Client: Which surface of the target does this binder cover? The target is YceD, the large ribosomal RNA subunit accumulation protein of Moraxella lincolnii, and the design is a 68-residue minibinder.

Target sequence: MINQASEKTLPKRLDLNKWQDTGFFWQGNLPLSSFSRLANLCDDGDATDVVCQLSCTLKKSGQILWLSFSANANLPMQCQRCLEPVDVILDKSHRLALLTDNTQLSAVPEQDHVLLADLPDYDEKEQMLPLAMLLEDELLLDLPLSPKHEDCKVRLQQVGELPKVKMDNPFAVLATLKN

Starting binder: SLKEEVLKIVKEKTPFELYQFIKNNKKFIPALEGGRTSSGKKKSEKLQAFIEALIEYLKENGLYFFEQ

Structure prediction before any mutation:
């Protein structure tokens, strides 16, 4: 019974020498501020109240080391249509093959992977995986590029008020473009 | 193709939504630039290329008004 309960912080770095053969498991709640890049995209001024439920498992299967994780959070973002707050539901489960060299690619031909030597923060000498940063990379991939409410109206107030440099109002012209 | 994707988003979004899309992605691209995974790096590169192509399209058609 070696894995910790939900009150411990997620280790930022994970010792692969220690855990690759025994398996690592972590589950808990993290403040969104633990993921600075993700938190910076939540532009409502009080992202510190947001909690991310996260679990992750490191386990070898065959000769391949797998990092599996799931994450759940409600992210306060800004609707890109009406500009009012919108909750973006982060609900992701994913699995990554952690590869030590290119020859392992043939064992995971259609699987997401990370070549450890390509991670700038991977400490190859000590075999320290930058776990928190890697998980944040994967969470960012799941975010919508243009968060929006399902049913809302375009905010009309700012059309044509942007800088009036020697150009016609581009929004009017864009509305006339044909297929 | 990239041109087809640009024209699709121009057709689908109002001018205000295009402005917000460009503005928002100037924040999103740096967040992805960590690019630590192959997927994250690829997504960051594709998004950067798309935003540049969109801005270029808007400039060439006299439609770009954004300031640095």
């Amino acid at each position: 019974m070696i894995n910790q309960a939900s009150e411990k912080t997620l280790p930022k770095r994970l010792d692969l020498n220690k855990w690759q053969d025994t398996g690592f498991f972590w589950q808990g709640n993290l403040p969104l501020s633990s993921f600075s890049r993700l938190a910076n995209l939540c532009d409502d001024g009080d992202a510190t109240d947001v909690v991310c439920q996260l679990s992750c498992t490191l386990k070898k299967s065959g000769q391949i080391l797998w990092l599996s994780f799931s994450a759940n959070a409600n992210l306060p973002m800004q609707c890109q249509r009406c500009l009012e707050p919108v909750d973006v539901i982060l609900d992701k489960s994913h699995r990554l093959a952690l590869l030590t060299d290119n020859t392992q690619l043939s064992a995971v031909p259609e699987q997401d992977h990370v070549l450890l030597a390509d991670l700038p923060d991977y400490d190859e000498k000590e075999q320290m995986l930058p776990l928190a940063m890697l998980l944040e990379d994967e969470l960012l991939l799941d975010l919508p590029l243009s968060p929006k409410h399902e049913d809302c109206k375009v905010r009309l107030q700012q059309v044509g008020e942007l800088p009036k440099v020697k150009m016609d109002n581009p929004f009017a012209v864009l509305a006339t473009l044909k297929n | 193709s990239l041109k087809e994707e640009v024209l699709k988003i121009v057709k689908e979004k109002t001018p205000f939504e295009l402005y917000q899309f460009i503005k928002n992605n100037k924040k999103f691209i740096p967040a992805l630039e960590g690019g630590r995974t192959s997927s994250g790096k690829k997504k960051s590169e594709k998004l950067q290329a798309f935003i540049e192509a969109l801005i270029e399209y808007l400039k060439e058609n006299g439609l770009y008004f954004f300031e640095q």

Consultant: It covers a leucine-rich surface with charged edges. The binder's second helix sets Phe28 against the target's Leu41, Leu143 and Leu145, and Phe16 against the target's Leu83. The following loop and third helix lie over the target's Asp137 and Leu141. All structures and outcomes here are inferred from computational predictions, not measured.

Client: Call the best design so far the reference. Step one puts phenylalanine in place of its Leu32 and methionine in place of Leu63. Is predicted binding up, down or flat?

Consultant: Down, so the start remains the reference. Leu32 rests on the target's Leu140, while Leu63 has no regular partner. A rigid ring may fit that patch poorly, but the variant cannot be placed reliably, and neither swap is tested alone.

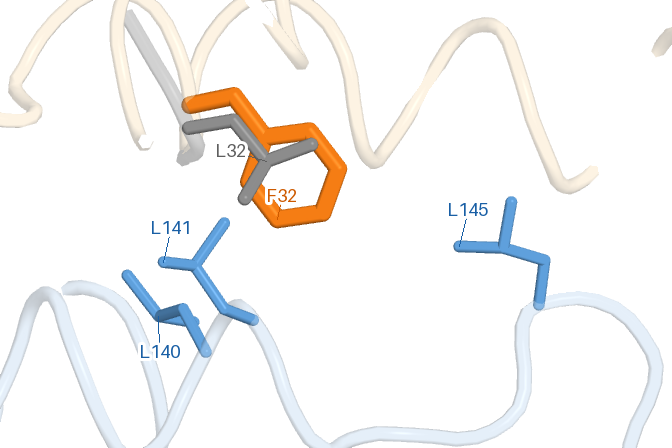
Phenylalanine in place of Leu32, with the old side chain gray, the new one orange, and target Leu140, Leu141 and Leu145 blue. The close-ups each come from a single predicted structure, whose polar contacts are dashed; the text counts only contacts that most of the models share.

Client: How does arginine in place of Ser39 stack up against the reference?

Consultant: Ahead on predicted binding, and it becomes the reference. Serine only grazes the target's Asp112 and Leu141. Arginine lies against both, hydrogen-bonds to target His94 and forms salt bridges with target Glu138 and Asp142 as the binder shifts. Its length and positive charge appear well suited to this acidic patch.

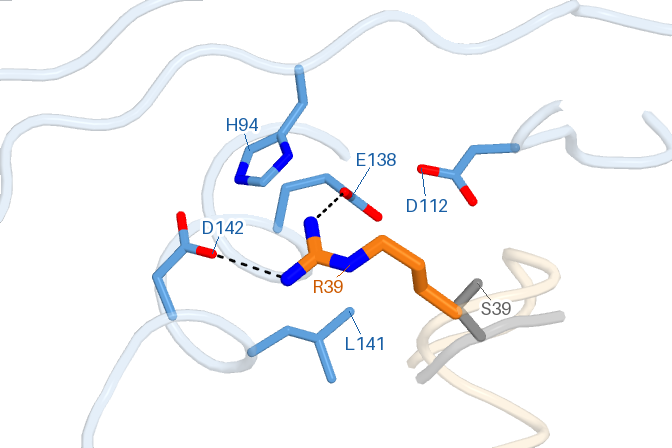
Arginine in place of Ser39, with target His94, Asp112, Glu138, Leu141 and Asp142.

Client: Would phenylalanine in place of Asn25, methionine in place of Phe28 and glutamate in place of Thr37 mature affinity?

Consultant: No, predicted affinity erodes sharply, and no reliable arrangement emerges. Asn25 only brushes target Leu145, but Phe28 sits among the target's leucines and Thr37 hydrogen-bonds to its Glu138. Losing the ring or placing acid beside acid could each be costly.

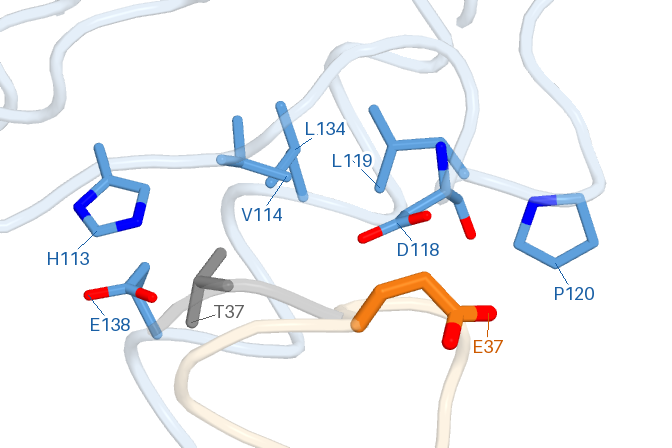
Glutamate in place of Thr37, overlaid on the earlier pose, with target Val114, Asp118 and Glu138.

Client: Up, down or flat with asparagine in place of Gly34, tyrosine in place of Arg39 and methionine in place of Gly40?

Consultant: Predicted binding is down. Tyrosine still touches target Leu141 but gives up arginine's salt bridges and hydrogen bond. Met40 adds contact with target Asp137, Leu140 and Leu141, while Asn34 stays marginal. The added packing probably fails to repay the lost charge pairing.

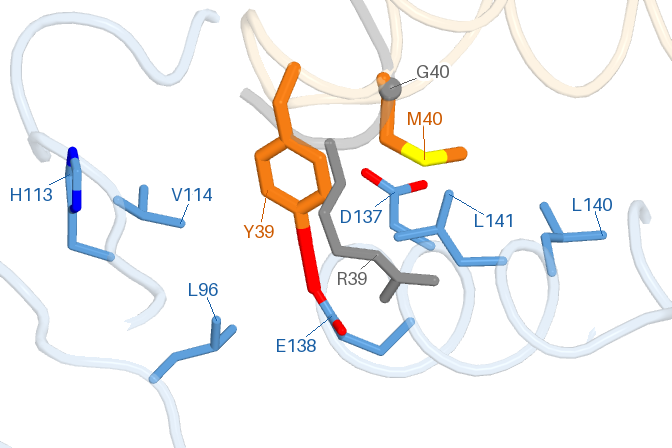
Tyrosine in place of Arg39 and methionine in place of Gly40, with the old binder overlaid on the new pose, near target Asp137, Glu138, Leu140 and Leu141.

Client: How does glycine in place of Lys43 compare with the reference?

Consultant: Behind it in the predictions. Lysine lies along the target's Leu141 and hydrogen-bonds to its backbone; glycine does neither. This lone swap suggests the side chain matters, although glycine could also loosen the third helix.

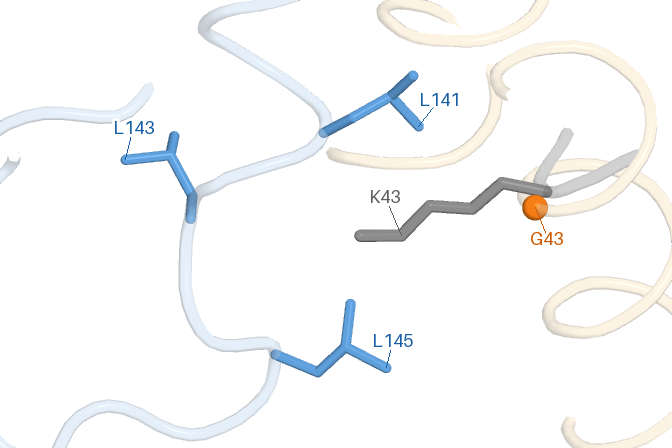
Glycine in place of Lys43, with target Leu141, Leu143 and Leu145.

Client: Does affinity mature with methionine in place of Gln20, lysine in place of Glu33 and serine in place of Thr37?

Consultant: Yes, as modelled, and all three carry forward. Met20 keeps glutamine's contact with target Gln80 and Leu83, minus the hydrogen bond. Ser37 retains threonine's contacts, and position 33 has no steady partner either way. The binder shifts, bringing Phe21 onto target Leu145 and giving Arg39 a hydrogen bond to the backbone of target Glu138. That repositioning may explain the gain, which no single swap can claim.

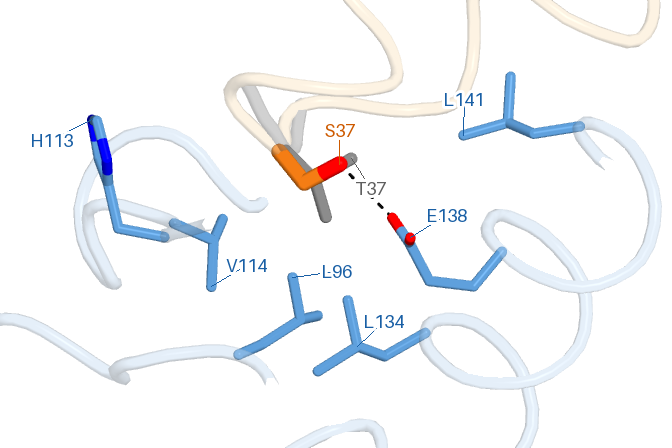
Serine in place of Thr37, with target Leu96, Val114 and Glu138.

Client: Which way does binding go with threonine in place of Ala31 and tyrosines in place of Ser37 and Arg39?

Consultant: Far down in the predictions, with no trustworthy placement. Ala31 sits near target Leu140, while Ser37 and Arg39 both engage target Glu138. Crowding at the small positions and loss of the positive charge are plausible causes.

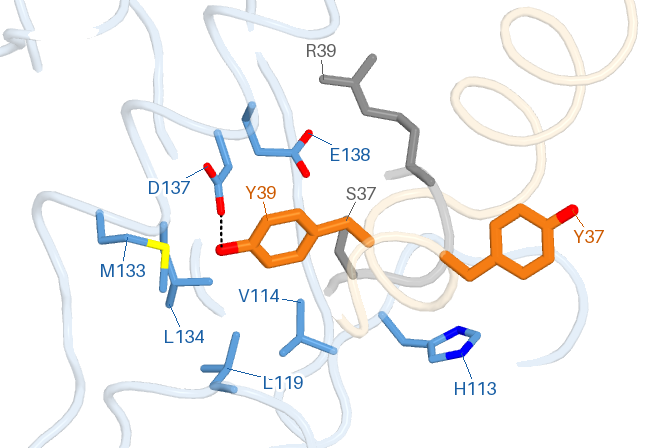
Tyrosines in place of Arg39 and Ser37, with target Val114, Leu134, Asp137 and Glu138.

Client: Where does tyrosine in place of Phe65 stand against the reference?

Consultant: Roughly level on predicted binding, so it is not kept. Phe65, in the binder's tail, has no lasting contact. Tyrosine merely skims target Pro163, Lys164 and Lys166, apparently too lightly to matter.

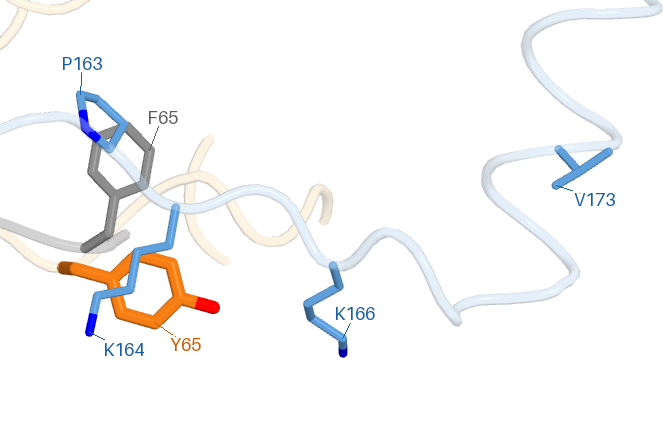
Tyrosine in place of Phe65, with target Pro163, Lys164 and Lys166.

Client: Would threonine in place of Phe21 with arginine in place of Lys27 be an affinity-maturing step?

Consultant: No, computed affinity erodes. Threonine loses the ring's contact with target Leu145. Arg27 preserves the hydrogen bond to the backbone of target Asn40 but leaves neighbouring Leu41. The binder's Lys13 and Asn25 also lose hydrogen bonds. Poorer coverage of the leucines may be responsible.

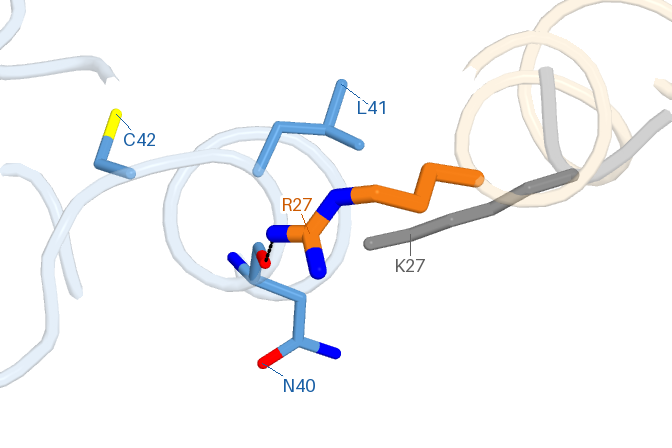
Arginine in place of Lys27, with target Asn40, Leu41 and Cys42.

Client: And threonine in place of Phe21 with alanine in place of Arg36: up, down or flat?

Consultant: Predicted binding is far down. Alanine keeps arginine's contacts with target Asp118 and Leu119. Position 21 again lets go of target Leu145, and the same hydrogen bonds vanish. That casts suspicion on Thr21, though the contacts don't explain why this drop is larger.

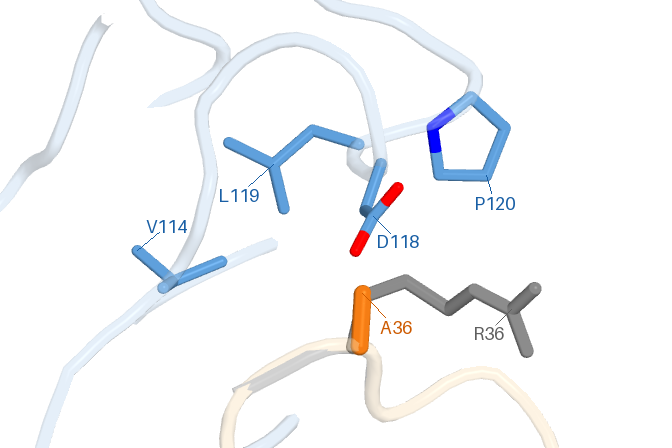
Alanine in place of Arg36, with target Val114, Asp118, Leu119 and Pro120.

Client: How do asparagine in place of Lys13 and histidine in place of Asn24 stack up?

Consultant: Ahead on modelled binding, making a new reference. Lys13 hydrogen-bonds to target Ser146 but sits near the target's positive Lys148; neutral asparagine hydrogen-bonds to that lysine instead. Asn24 hardly reaches target Gln80, whereas histidine settles against Gln80, Leu145 and Pro147. Relieved repulsion, fuller packing or both could contribute.

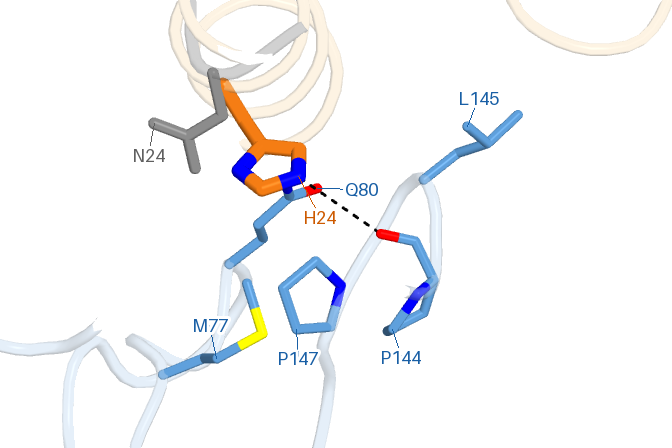
Histidine in place of Asn24, with target Gln80, Leu145 and Pro147.

Client: Does affinity mature with arginine in place of Lys43, methionine in place of Leu47 and phenylalanine in place of Leu63?

Consultant: No, it is predicted to erode. Arg43 adds a hydrogen bond to the backbone of target Leu143, and Met47 stays on target Leu145. Phe63 trades the target's Val173, Leu174 and Leu177 for Asn169 and Phe171. The binder's His24 and Phe28 lose some packing, which may offset the new bond, but the cause is unclear.

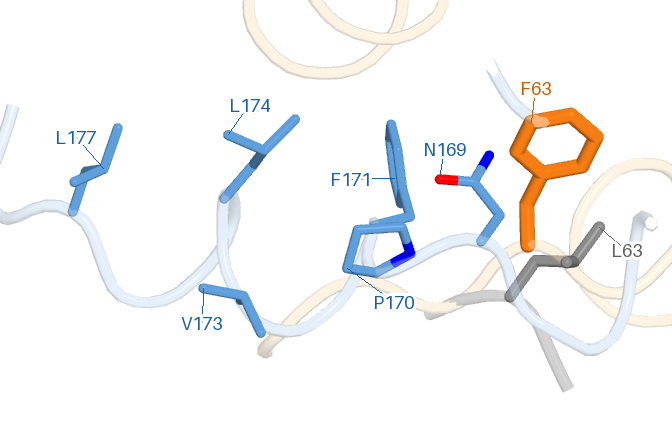
Phenylalanine in place of Leu63, with target Asn169, Phe171, Val173, Leu174 and Leu177.

Client: Up, down or flat with only alanine in place of Arg36?

Consultant: Predicted binding is up, and the swap joins the reference. Position 36 moves from target Asp118 and Leu119 onto Pro120, Met133 and Leu134. The backbones of Ala36 and Ser37 now hydrogen-bond to target Asp137, though Ser37 releases Glu138. A small side chain seems to let the loop settle closer. This further implicates Thr21 in the earlier pairing, although the reference has changed since.

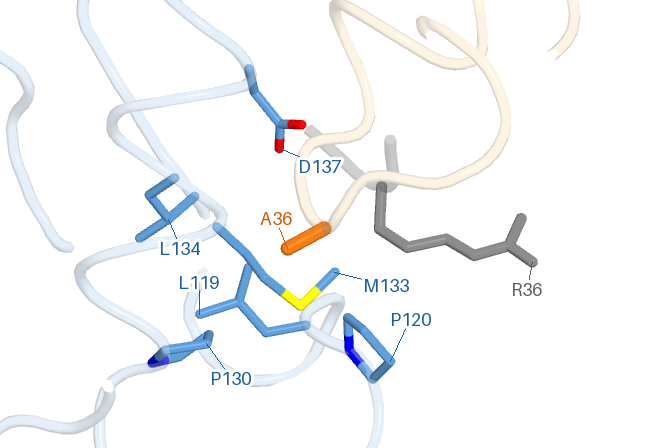
Alanine in place of Arg36, with the old binder overlaid on the new pose, near target Pro120, Met133, Leu134 and Asp137.

Client: How do arginine in place of Lys27, glutamine in place of Gly34 and asparagine in place of Ser38 compare?

Consultant: Roughly level in the predictions, so the reference stands. Arg27 keeps the bond to target Asn40 and adds contact with Leu41, Gln34 remains peripheral, and position 38 gains a hydrogen bond to target Asp118. Such polar contacts may do little more than replace bonds to water.

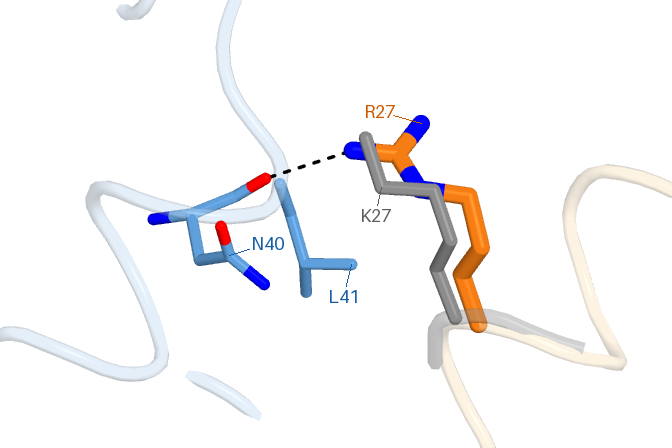
Arginine in place of Lys27, with target Asn40 and Leu41.

Client: Would valine in place of Phe16, methionine in place of Phe21 and alanine in place of Gly62 mature affinity?

Consultant: No, expected affinity falls steeply. Position 16 leaves target Leu83 for Val154, and Met21 no longer covers target Leu145. Position 62 loses only a faint contact. The binder's loop also gives up its backbone bonds to target Asp137. Removing both rings probably unseats the helix, though their effects cannot be separated.

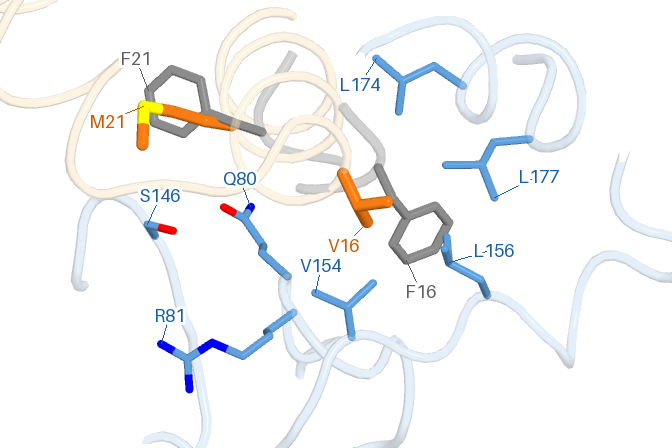
Valine in place of Phe16 and methionine in place of Phe21, with target Gln80, Ser146 and Val154.

Client: Up, down or flat with aspartate in place of Glu17, phenylalanine in place of Tyr19 and glutamate in place of Lys27?

Consultant: Computed binding is far down. Asp17 keeps the salt bridge to target Arg81 but loses the one to Lys148, perhaps because it is shorter. Glu27 cannot donate lysine's hydrogen bond to the backbone of target Asn40. Position 19 stays unengaged, and Phe16 slips off target Leu83. Any of these losses could contribute.

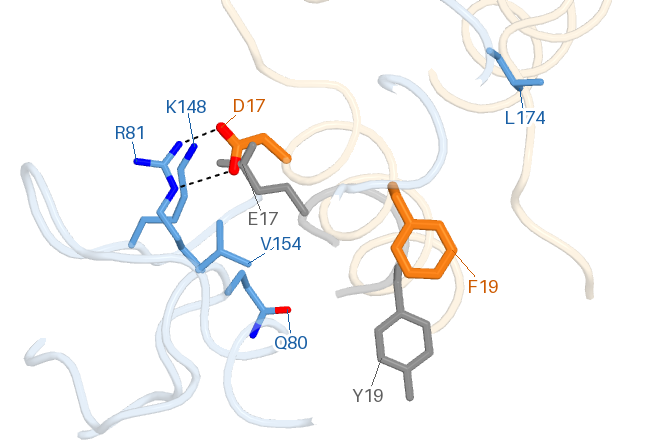
Aspartate in place of Glu17 and phenylalanine in place of Tyr19, with target Arg81 and Lys148.

Client: Which design is best overall?

Consultant: The reference from step thirteen, predicted to bind far better than the start. It carries Asn13, Met20, His24, Lys33, Ala36, Ser37 and Arg39.

Final binder: SLKEEVLKIVKENTPFELYMFIKHNKKFIPALKGGASSRGKKKSEKLQAFIEALIEYLKENGLYFFEQ

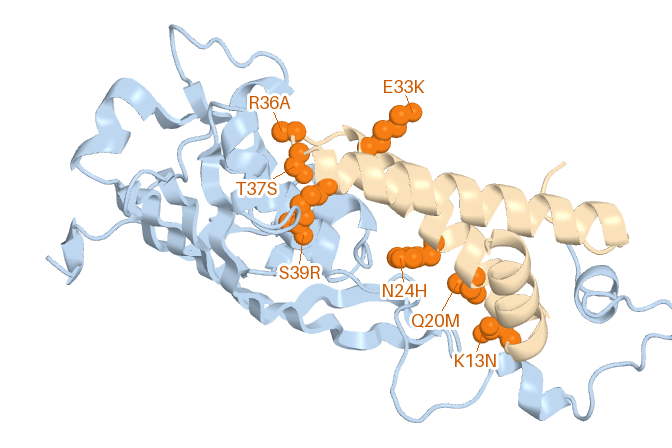
The final complex, with the target pale blue, the binder pale orange and side chains that differ from the start as orange spheres.

Client: So what does this target want from a binder?

Consultant: The predictions favor a hydrophobic helix face over the target's leucines: Phe16 and Met20 on Leu83, the rings of Phe21, His24 and Phe28 around Leu145, and Ala31 and Leu32 on Leu140. They favor long charged side chains around that face, with Arg39 meeting target Glu138, Glu17 pairing with target Arg81 and Lys148, and Lys27 and Lys43 bonding to target backbone. They also lean toward a neutral polar residue at binder position 13 and small residues at 36 and 37, where the loop backbone meets target Asp137.

They disfavor removing the helix's aromatic rings, putting tyrosine at 39, stripping the side chain from 43, and placing bulk or negative charge at 37. Arg39, Lys43 and Ala36 have the clearest support because single swaps isolate them; the other preferences are inferred from contacts and combined swaps.